# Editing a minibinder against a bacterial aminoacyl-tRNA deacylase

The target, a bacterial aminoacyl-tRNA deacylase: MVKDIFSILADLSIQYQRINHVPVYTSEQARALVPKTDAASAKNLFLKDKKGKNHYLLVFDDLKMVDFDRLSGQVGSTRLSLASPRRLDAFLGVDPGAVSLLALVNDPDQKVQLLMDLDLWNEEFLQVHPLVNSATLVVAMEDIKRFLQAVGHKVSLVEIT

The starting minibinder, 90 residues long: MSSSSSSSSVPPEVKEFLDKLHEYSYNFYPDDDSGNYIVSEEELEELVKLAQGFTEEDWKYVVKNTAPFQEQLLVLVYKRVKRRREEEEQ

Computed backbone of the complex, before any changes:
């Protein structure tokens, strides 16, 4: 069941700055359309283990490159890889271009484990898509933490180098 | 600003790499649970050859200009390039 994400944020009294823009697909496109801020930019990868039994959402600094072998070791999983668009829709109810941690609102049974880049976790503000890639929200990290608590998702902190 | 002010002159090899990375990554999302991303050795080698001379600045540019669905192929290429450089330096 998909709720309107903005209604959920309002119910939680979460403040945000909203920037509407044309659809973006890369961090460079987003940086060109979003005014420079102190807010961190992230990439979001929807991952599965080798057998597809476990699913993960990795949120990491968009200027980093992921070492999937090292990540698998940190989380104690078999080899991680990107999950298909079919799995993404089934678990998080979003299109590939619109993945963000806010999509965890669509995972009430916590079937998806959140993996958060420690460097992002320590930022003051984060840029997130509100389940579409034609807008960006700037949200305080403390409010991201309140959102995650409210939707019931635990956070696993990971190192991405 | 609505203009593409970030369209600086990039080396031809970097532009070609991004175009081919996009093309070869397009089929990255297999429809079944047993699916692995499969790129032919020829396609992989083509990307590796283009990237052999990439500087750190080239790699930073590439990272900023790839979409999430391209990450797995990008990382595979990066690792092979680094492995070859280490072998040549030893």
């Amino acid at each position: 069941m998909v709720k309107d994400i903005f209604s959920i944020l309002a119910d939680l009294s979460i403040q945000y700055q909203r920037i509407n823009h044309v659809p973006v697909y890369t961090s460079e496109q987003a940086r060109a359309l979003v005014p420079k801020t102190d807010a961190a930019s992230a990439k979001n990868l929807f991952l599965k283990d080798k057998k597809g039994k476990n699913h993960y959402l990795l949120v990491f600094d968009d200027l980093k490159m992921v070492d999937f072998d090292r990540l698998s070791g940190q989380v104690g999983s078999t080899r991680l890889s990107l999950a298909s668009p079919r799995r993404l829709d089934a678990f998080l109810g979003v299109d590939p271009g619109a993945v963000s941690l806010l999509a965890l609102v669509n995972d009430p049974d916590q079937k998806v484990q959140l993996l958060m880049d420690l460097d992002l976790w320590n930022e003051e503000f984060l840029q997130v898509h509100p389940l579409v890639n034609s807008a960006t929200l700037v949200v305080a990290m403390e409010d991201i933490k309140r959102f995650l608590q409210a939707v019931g998702h635990k956070v696993s902190l990971v190192e991405i180098t | 600003m609505s203009s593409s002010s970030s369209s600086s002159s990039v080396p031809p090899e970097v532009k070609e790499f991004l175009d081919k990375l996009h093309e070869y990554s397009y089929n990255f999302y297999p429809d079944d649970d047993s699916g692995n991303y499969i790129v032919s050795e020829e396609e992989l080698e083509e990307l590796v050859k283009l990237a052999q001379g990439f500087t750190e600045e080239d790699w930073k540019y590439v990272v900023k200009n790839t979409a999430p669905f391209q990450e797995q192929l990008l990382v595979l290429v990066y690792k092979r390039v680094k492995r070859r450089r280490e072998e040549e330096e030893q």

The target site combined greasy side chains (Leu45, Leu63, Met65, Phe68, Leu82) with charged ones (Glu28, Lys43, Asp67, Arg86, Arg87). The binder met it with its third and fourth helices and a loop carrying Tyr29 and Asp33. All structures and binding effects here are computed, and confirming them would take experiments. Each design was made from the best one so far, the parent.

## 1. Pro68

Changing proline 68 to leucine scored far below the parent. Early in the binder's fourth helix, the proline had only grazed target Tyr25, Asn44, Leu45 and Leu82. With leucine, no reliable binding arrangement emerged, so proline's rigidity or compactness may have mattered.

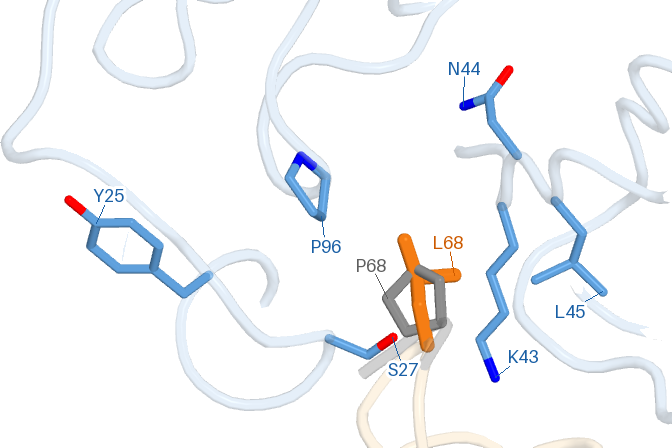
Proline 68 to leucine near target Tyr25, Asn44 and Leu45, with the old side chain gray, the new one orange and target residues blue. In every panel, a dashed line is a polar contact in that particular model; the description keeps to bonds found in a majority of the models.

## 2. Lys64 and Asn65

With lysine 64 to tryptophan and asparagine 65 to histidine, the modelled interface deteriorated sharply. These third-helix residues had met target Ser27, Glu28 and Leu63, partly through backbone hydrogen bonds. The variant could not be placed with confidence, perhaps because the rings crowded that close approach.

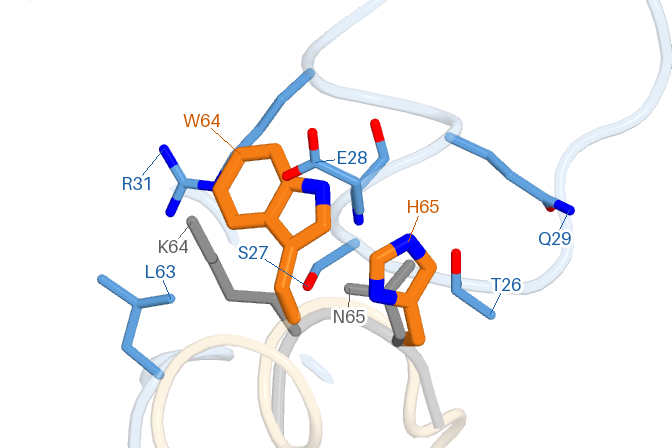
Lysine 64 to tryptophan and asparagine 65 to histidine, overlaid on the parent's pose near target Ser27, Glu28 and Leu63.

## 3. Asn36 and Tyr37

Asparagine 36 to glutamate, paired with tyrosine 37 to asparagine, scored above the parent. Loop residue 36 went from brushing target Arg79 to forming a salt bridge with it, while position 37 made no lasting contact either way. The charge pair was a plausible cause, though not isolated. Both edits were kept.

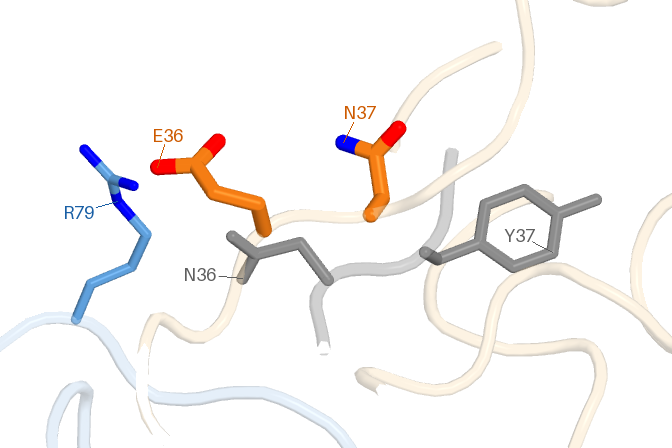
Asparagine 36 to glutamate and tyrosine 37 to asparagine, with target Arg79.

## 4. Val63 and Glu71

Valine 63 to alanine with glutamate 71 to glutamine was expected to give a much weaker binder. Binder Val63 had packed against target Leu63 and hydrogen-bonded through its backbone to target Lys43, which also formed a salt bridge with binder Glu71. With less bulk and no charge there, the placement became uncertain.

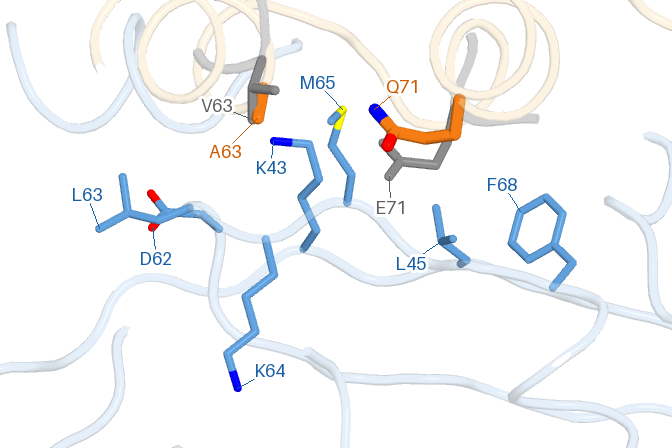
Valine 63 to alanine and glutamate 71 to glutamine near target Lys43, Leu45 and Leu63.

## 5. Gly35 and Val75

The modelled interface improved with glycine 35 to aspartate and valine 75 to methionine. The longer, flexible Met75 still lay against target Met65 and Val66, and touched Asp67 instead of Phe68. Binder Asp35 found no steady partner, but its loop rearranged, with Asp31 replacing Glu36 in the salt bridge to target Arg79. Either edit could have helped, and both went forward.

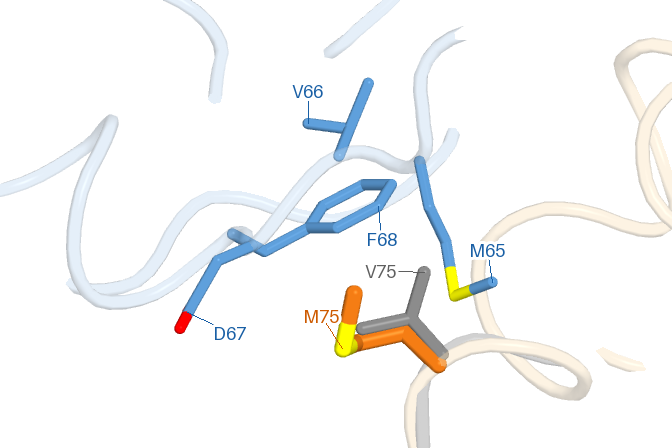
Valine 75 to methionine beside target Met65, Val66, Asp67 and Phe68.

## 6. Asp32 and Gln72

Aspartate 32 to proline plus glutamine 72 to methionine scored below the parent. The proline gave up hydrogen bonds to target Ser84 and salt bridges to Arg86 and Arg87. The methionine preserved glutamine's packing but lost its hydrogen bond to the target's Leu82 backbone. Either polar loss could explain the drop.

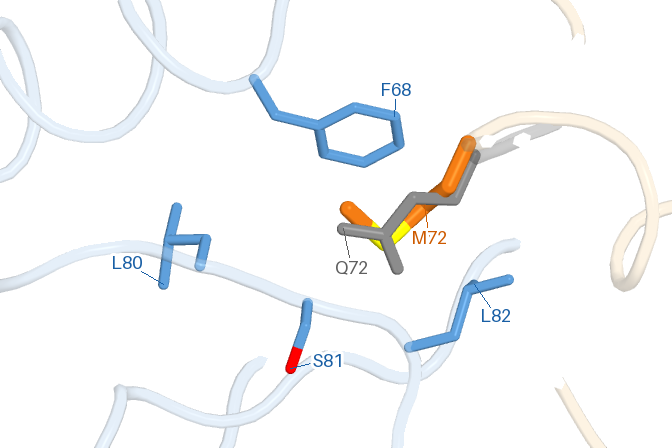
Glutamine 72 to methionine near target Phe68, Ser81 and Leu82.

## 7. Pro68 and Leu74

Proline 68 to isoleucine with leucine 74 to valine scored far below the parent. No dependable pose remained. Shortening Leu74 may have cost packing on target Met65, but design 1 suggested that replacing the proline could be enough.

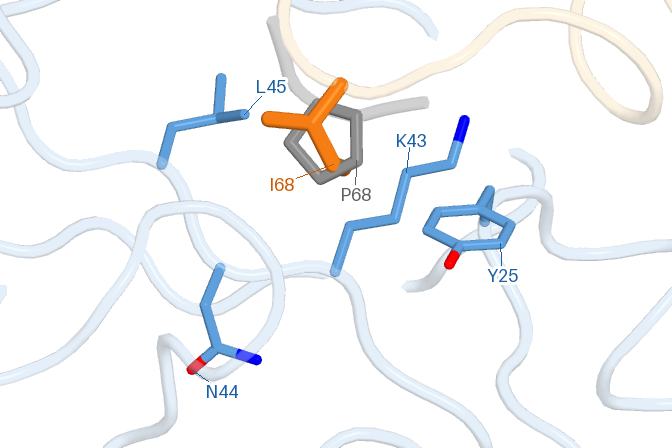
Proline 68 to isoleucine near target Tyr25, Lys43, Asn44 and Leu45.

## 8. Phe69

Phenylalanine 69 to isoleucine was expected to make a weaker binder. Both side chains only skimmed target Leu82, so local contacts did not explain it. The effect may have been indirect, since binder Asp31 and Asp32 lost contacts with target Lys48.

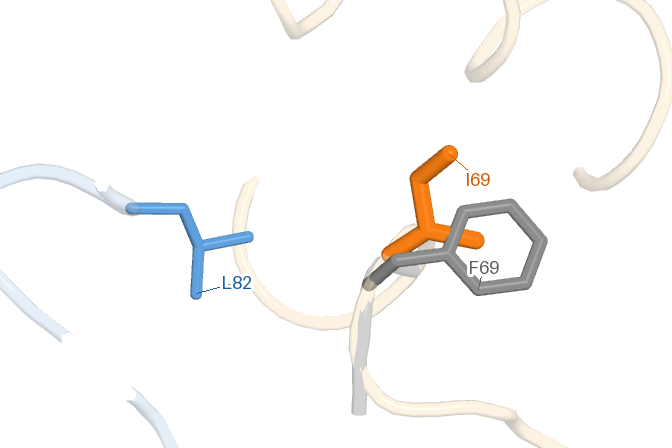
Phenylalanine 69 to isoleucine beside target Leu82.

## 9. Leu74 and Lys79

After leucine 74 to phenylalanine and lysine 79 to asparagine, the modelled interface deteriorated. Phe74 still rested on target Met65, but the neutral Asn79 traded salt bridges with target Asp67 and Asp69 for hydrogen bonds to the target's backbone. The binder shifted, and its Tyr29 came away from target Leu82, Ala83 and Ser84.

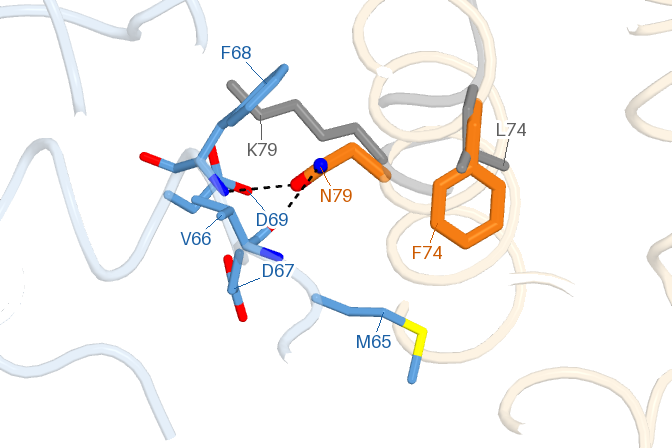
Leucine 74 to phenylalanine and lysine 79 to asparagine near target Met65, Asp67 and Asp69, with the old binder overlaid on the new pose.

## 10. Lys64 and Ala67

Lysine 64 to arginine with alanine 67 to isoleucine scored about level with the parent. Arginine kept the backbone bonds and added a salt bridge to target Glu28, while isoleucine packed against target Tyr25. Losses at binder Tyr29 and Asp31 may have offset these gains, and the parent stayed.

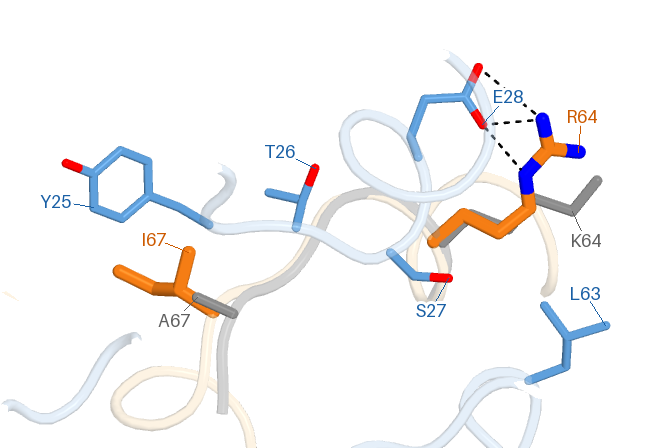
Lysine 64 to arginine and alanine 67 to isoleucine near target Tyr25, Glu28 and Leu63.

## 11. Asn65 and Ala67

A weaker binder was expected from asparagine 65 to threonine with alanine 67 to leucine. Threonine still touched target Glu28, and leucine pressed on target Tyr25 and Thr26, which alanine had hardly reached. Again extra packing brought no net gain, and binder Asp31 and Asp32 lost contacts.

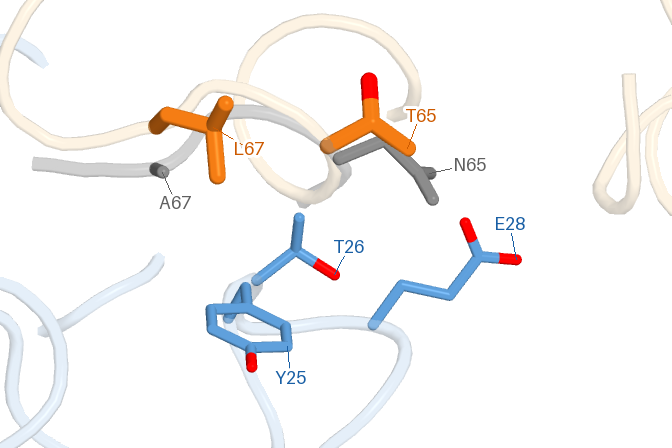
Asparagine 65 to threonine and alanine 67 to leucine near target Tyr25, Thr26 and Glu28.

## 12. Glu71

Glutamine in place of glutamate 71, this time alone, left the modelled interface about as good, and was not kept. The salt bridge to target Lys43 disappeared, but glutamine packed against both Lys43 and Leu45. The charge seemed dispensable in this parent, casting suspicion on the valine edit in design 4.

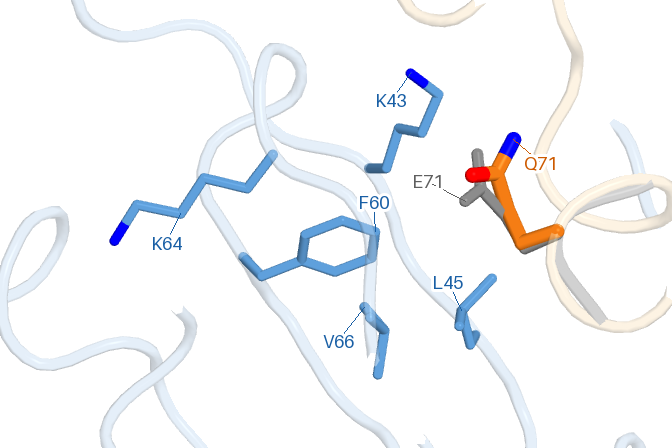
Glutamate 71 to glutamine beside target Lys43 and Leu45.

## 13. Ala67

Alanine 67 to aspartate scored far below the parent. The alanine had sat in a loop, just touching target Tyr25 and Thr26, and the variant had no trustworthy pose. Since greasy replacements had still docked, the likely problem was a charge partly shielded from water.

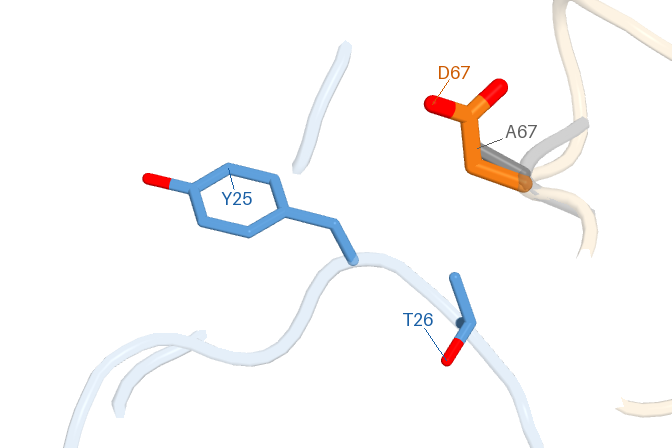
Alanine 67 to aspartate near target Tyr25 and Thr26.

## 14. Asn65 and Glu71

The modelled interface deteriorated badly with asparagine 65 to phenylalanine and glutamate 71 to arginine. The binder's position became uncertain. Arginine may have repelled target Lys43, glutamate's former partner, or the ring may have crowded target Glu28.

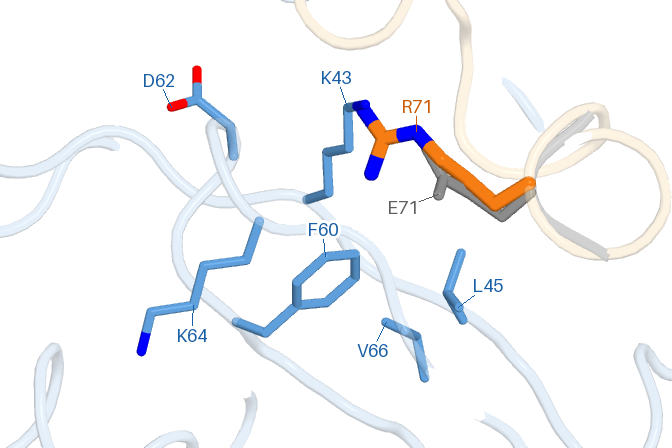
Glutamate 71 to arginine, overlaid on the parent's pose near target Lys43 and Leu45.

## 15. Asp33 and Val63

Aspartate 33 to serine with valine 63 to serine was expected to give a far weaker binder. Ser33 lost the salt bridge to target Arg86. Ser63 added hydrogen bonds to target Lys43 and the Asp62 backbone but abandoned the packing on Leu63 and Met65. Together with design 4, this hinted that valine's greasy bulk mattered.

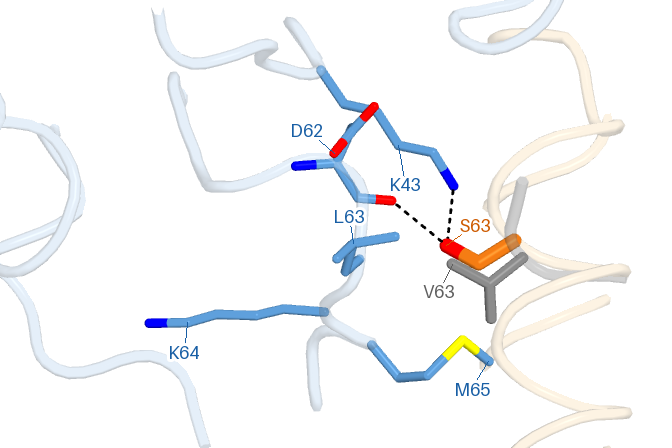
Valine 63 to serine near target Lys43, Asp62, Leu63 and Met65.

## 16. Gln70

Glutamine 70 to alanine scored far above the parent and was carried forward. Neither residue made steady contact with the target, so the benefit was presumably indirect, perhaps through alanine stabilizing the fourth helix. The distant loop also resettled: binder Pro30 and Asp32 gained a backbone hydrogen bond and a salt bridge, respectively, to target Lys48, while Asp31 lost contacts.

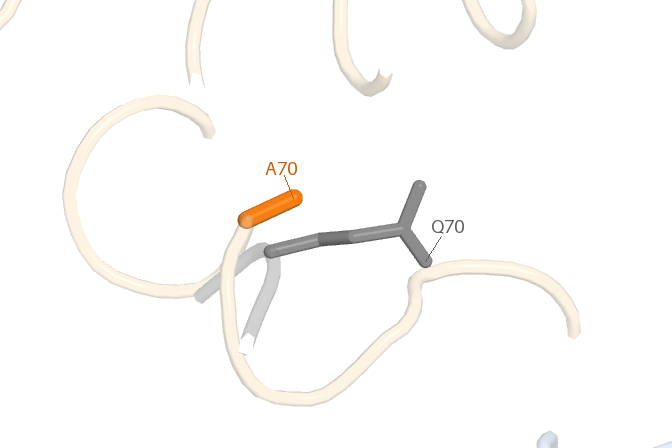
Glutamine 70 to alanine, with no target residue close enough to draw.

## 17. Ser9 and Glu71

Serine 9 to glutamate with glutamate 71 to glutamine scored far below the new parent. Position 9 stayed clear of the target. Gln71 retained packing on target Leu45 but lost the Lys43 salt bridge, this time without packing on that lysine. The bridge may have mattered more in this parent, though an indirect effect of Glu9 remained possible.

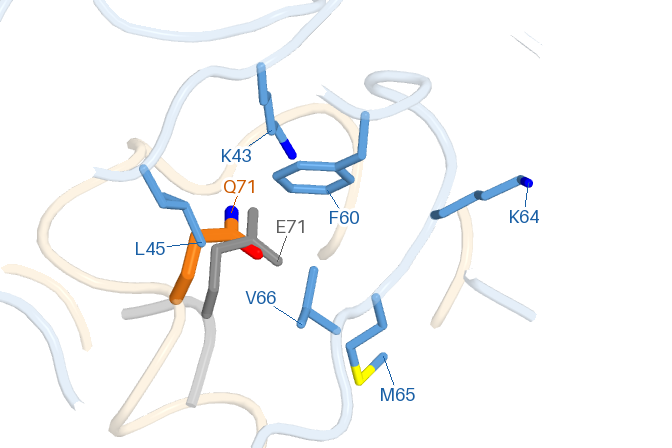
Glutamate 71 to glutamine near target Lys43, Leu45 and Phe60.

## 18. Glu71 and Met75

With glutamate 71 to leucine and methionine 75 to histidine, the modelled interface deteriorated greatly. Leucine touched target Leu45 but could not pair with Lys43. Histidine hydrogen-bonded to target Val66 and Asp67 but left Met65, and binder Lys79 lost its bridge to Asp67. The new polar contacts apparently did not compensate.

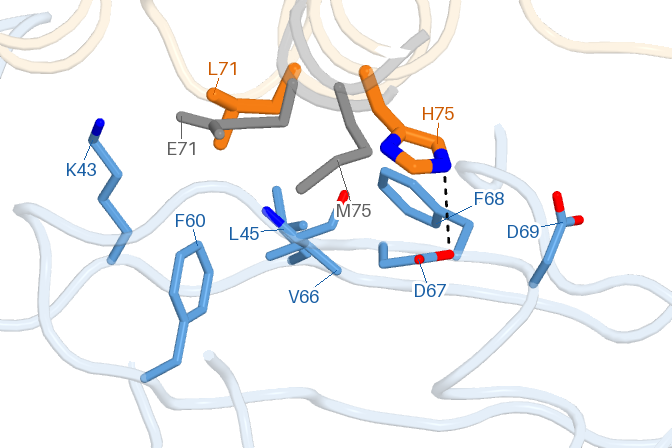
Glutamate 71 to leucine and methionine 75 to histidine near target Lys43, Leu45, Val66 and Asp67.

## What the target wants

Design 16 was the best overall, with a confidently modelled interface, and was expected to be a much stronger binder than the start. It carried Asp35, Glu36, Asn37, Ala70 and Met75.

Its sequence: MSSSSSSSSVPPEVKEFLDKLHEYSYNFYPDDDSDENIVSEEELEELVKLAQGFTEEDWKYVVKNTAPFAEQLLMLVYKRVKRRREEEEQ

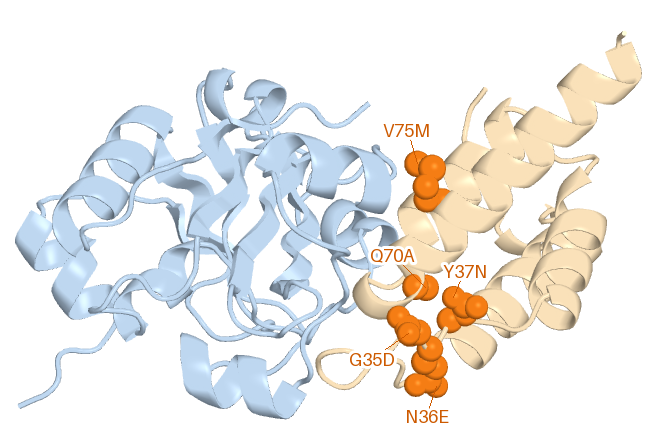
The final complex, with the target pale blue, the binder pale orange and side chains that differ from the start as orange spheres.

The predictions favor greasy side chains around target Met65, supplied by binder Val63, Leu74, Met75 and Tyr78, with Tyr29 lying along target residues 82 to 85. They favor matched charges nearby: binder Glu71 against target Lys43, binder Lys79 against target Asp67, and an acidic loop facing target Lys48, Lys50 and Arg87. Binder position 64 suited lysine or arginine, its backbone bonded to target Ser27 and Glu28. Many of these preferences rest on paired edits and remain tentative.

Single edits gave the clearest support for binder Pro68, Phe69 and Ala70, although none made substantial target contact. The predictions argue against aspartate at binder position 67 and, less directly, against rings at 64 and 65, a positive charge at 71, and trading the packing at 63 or 75 for hydrogen bonds.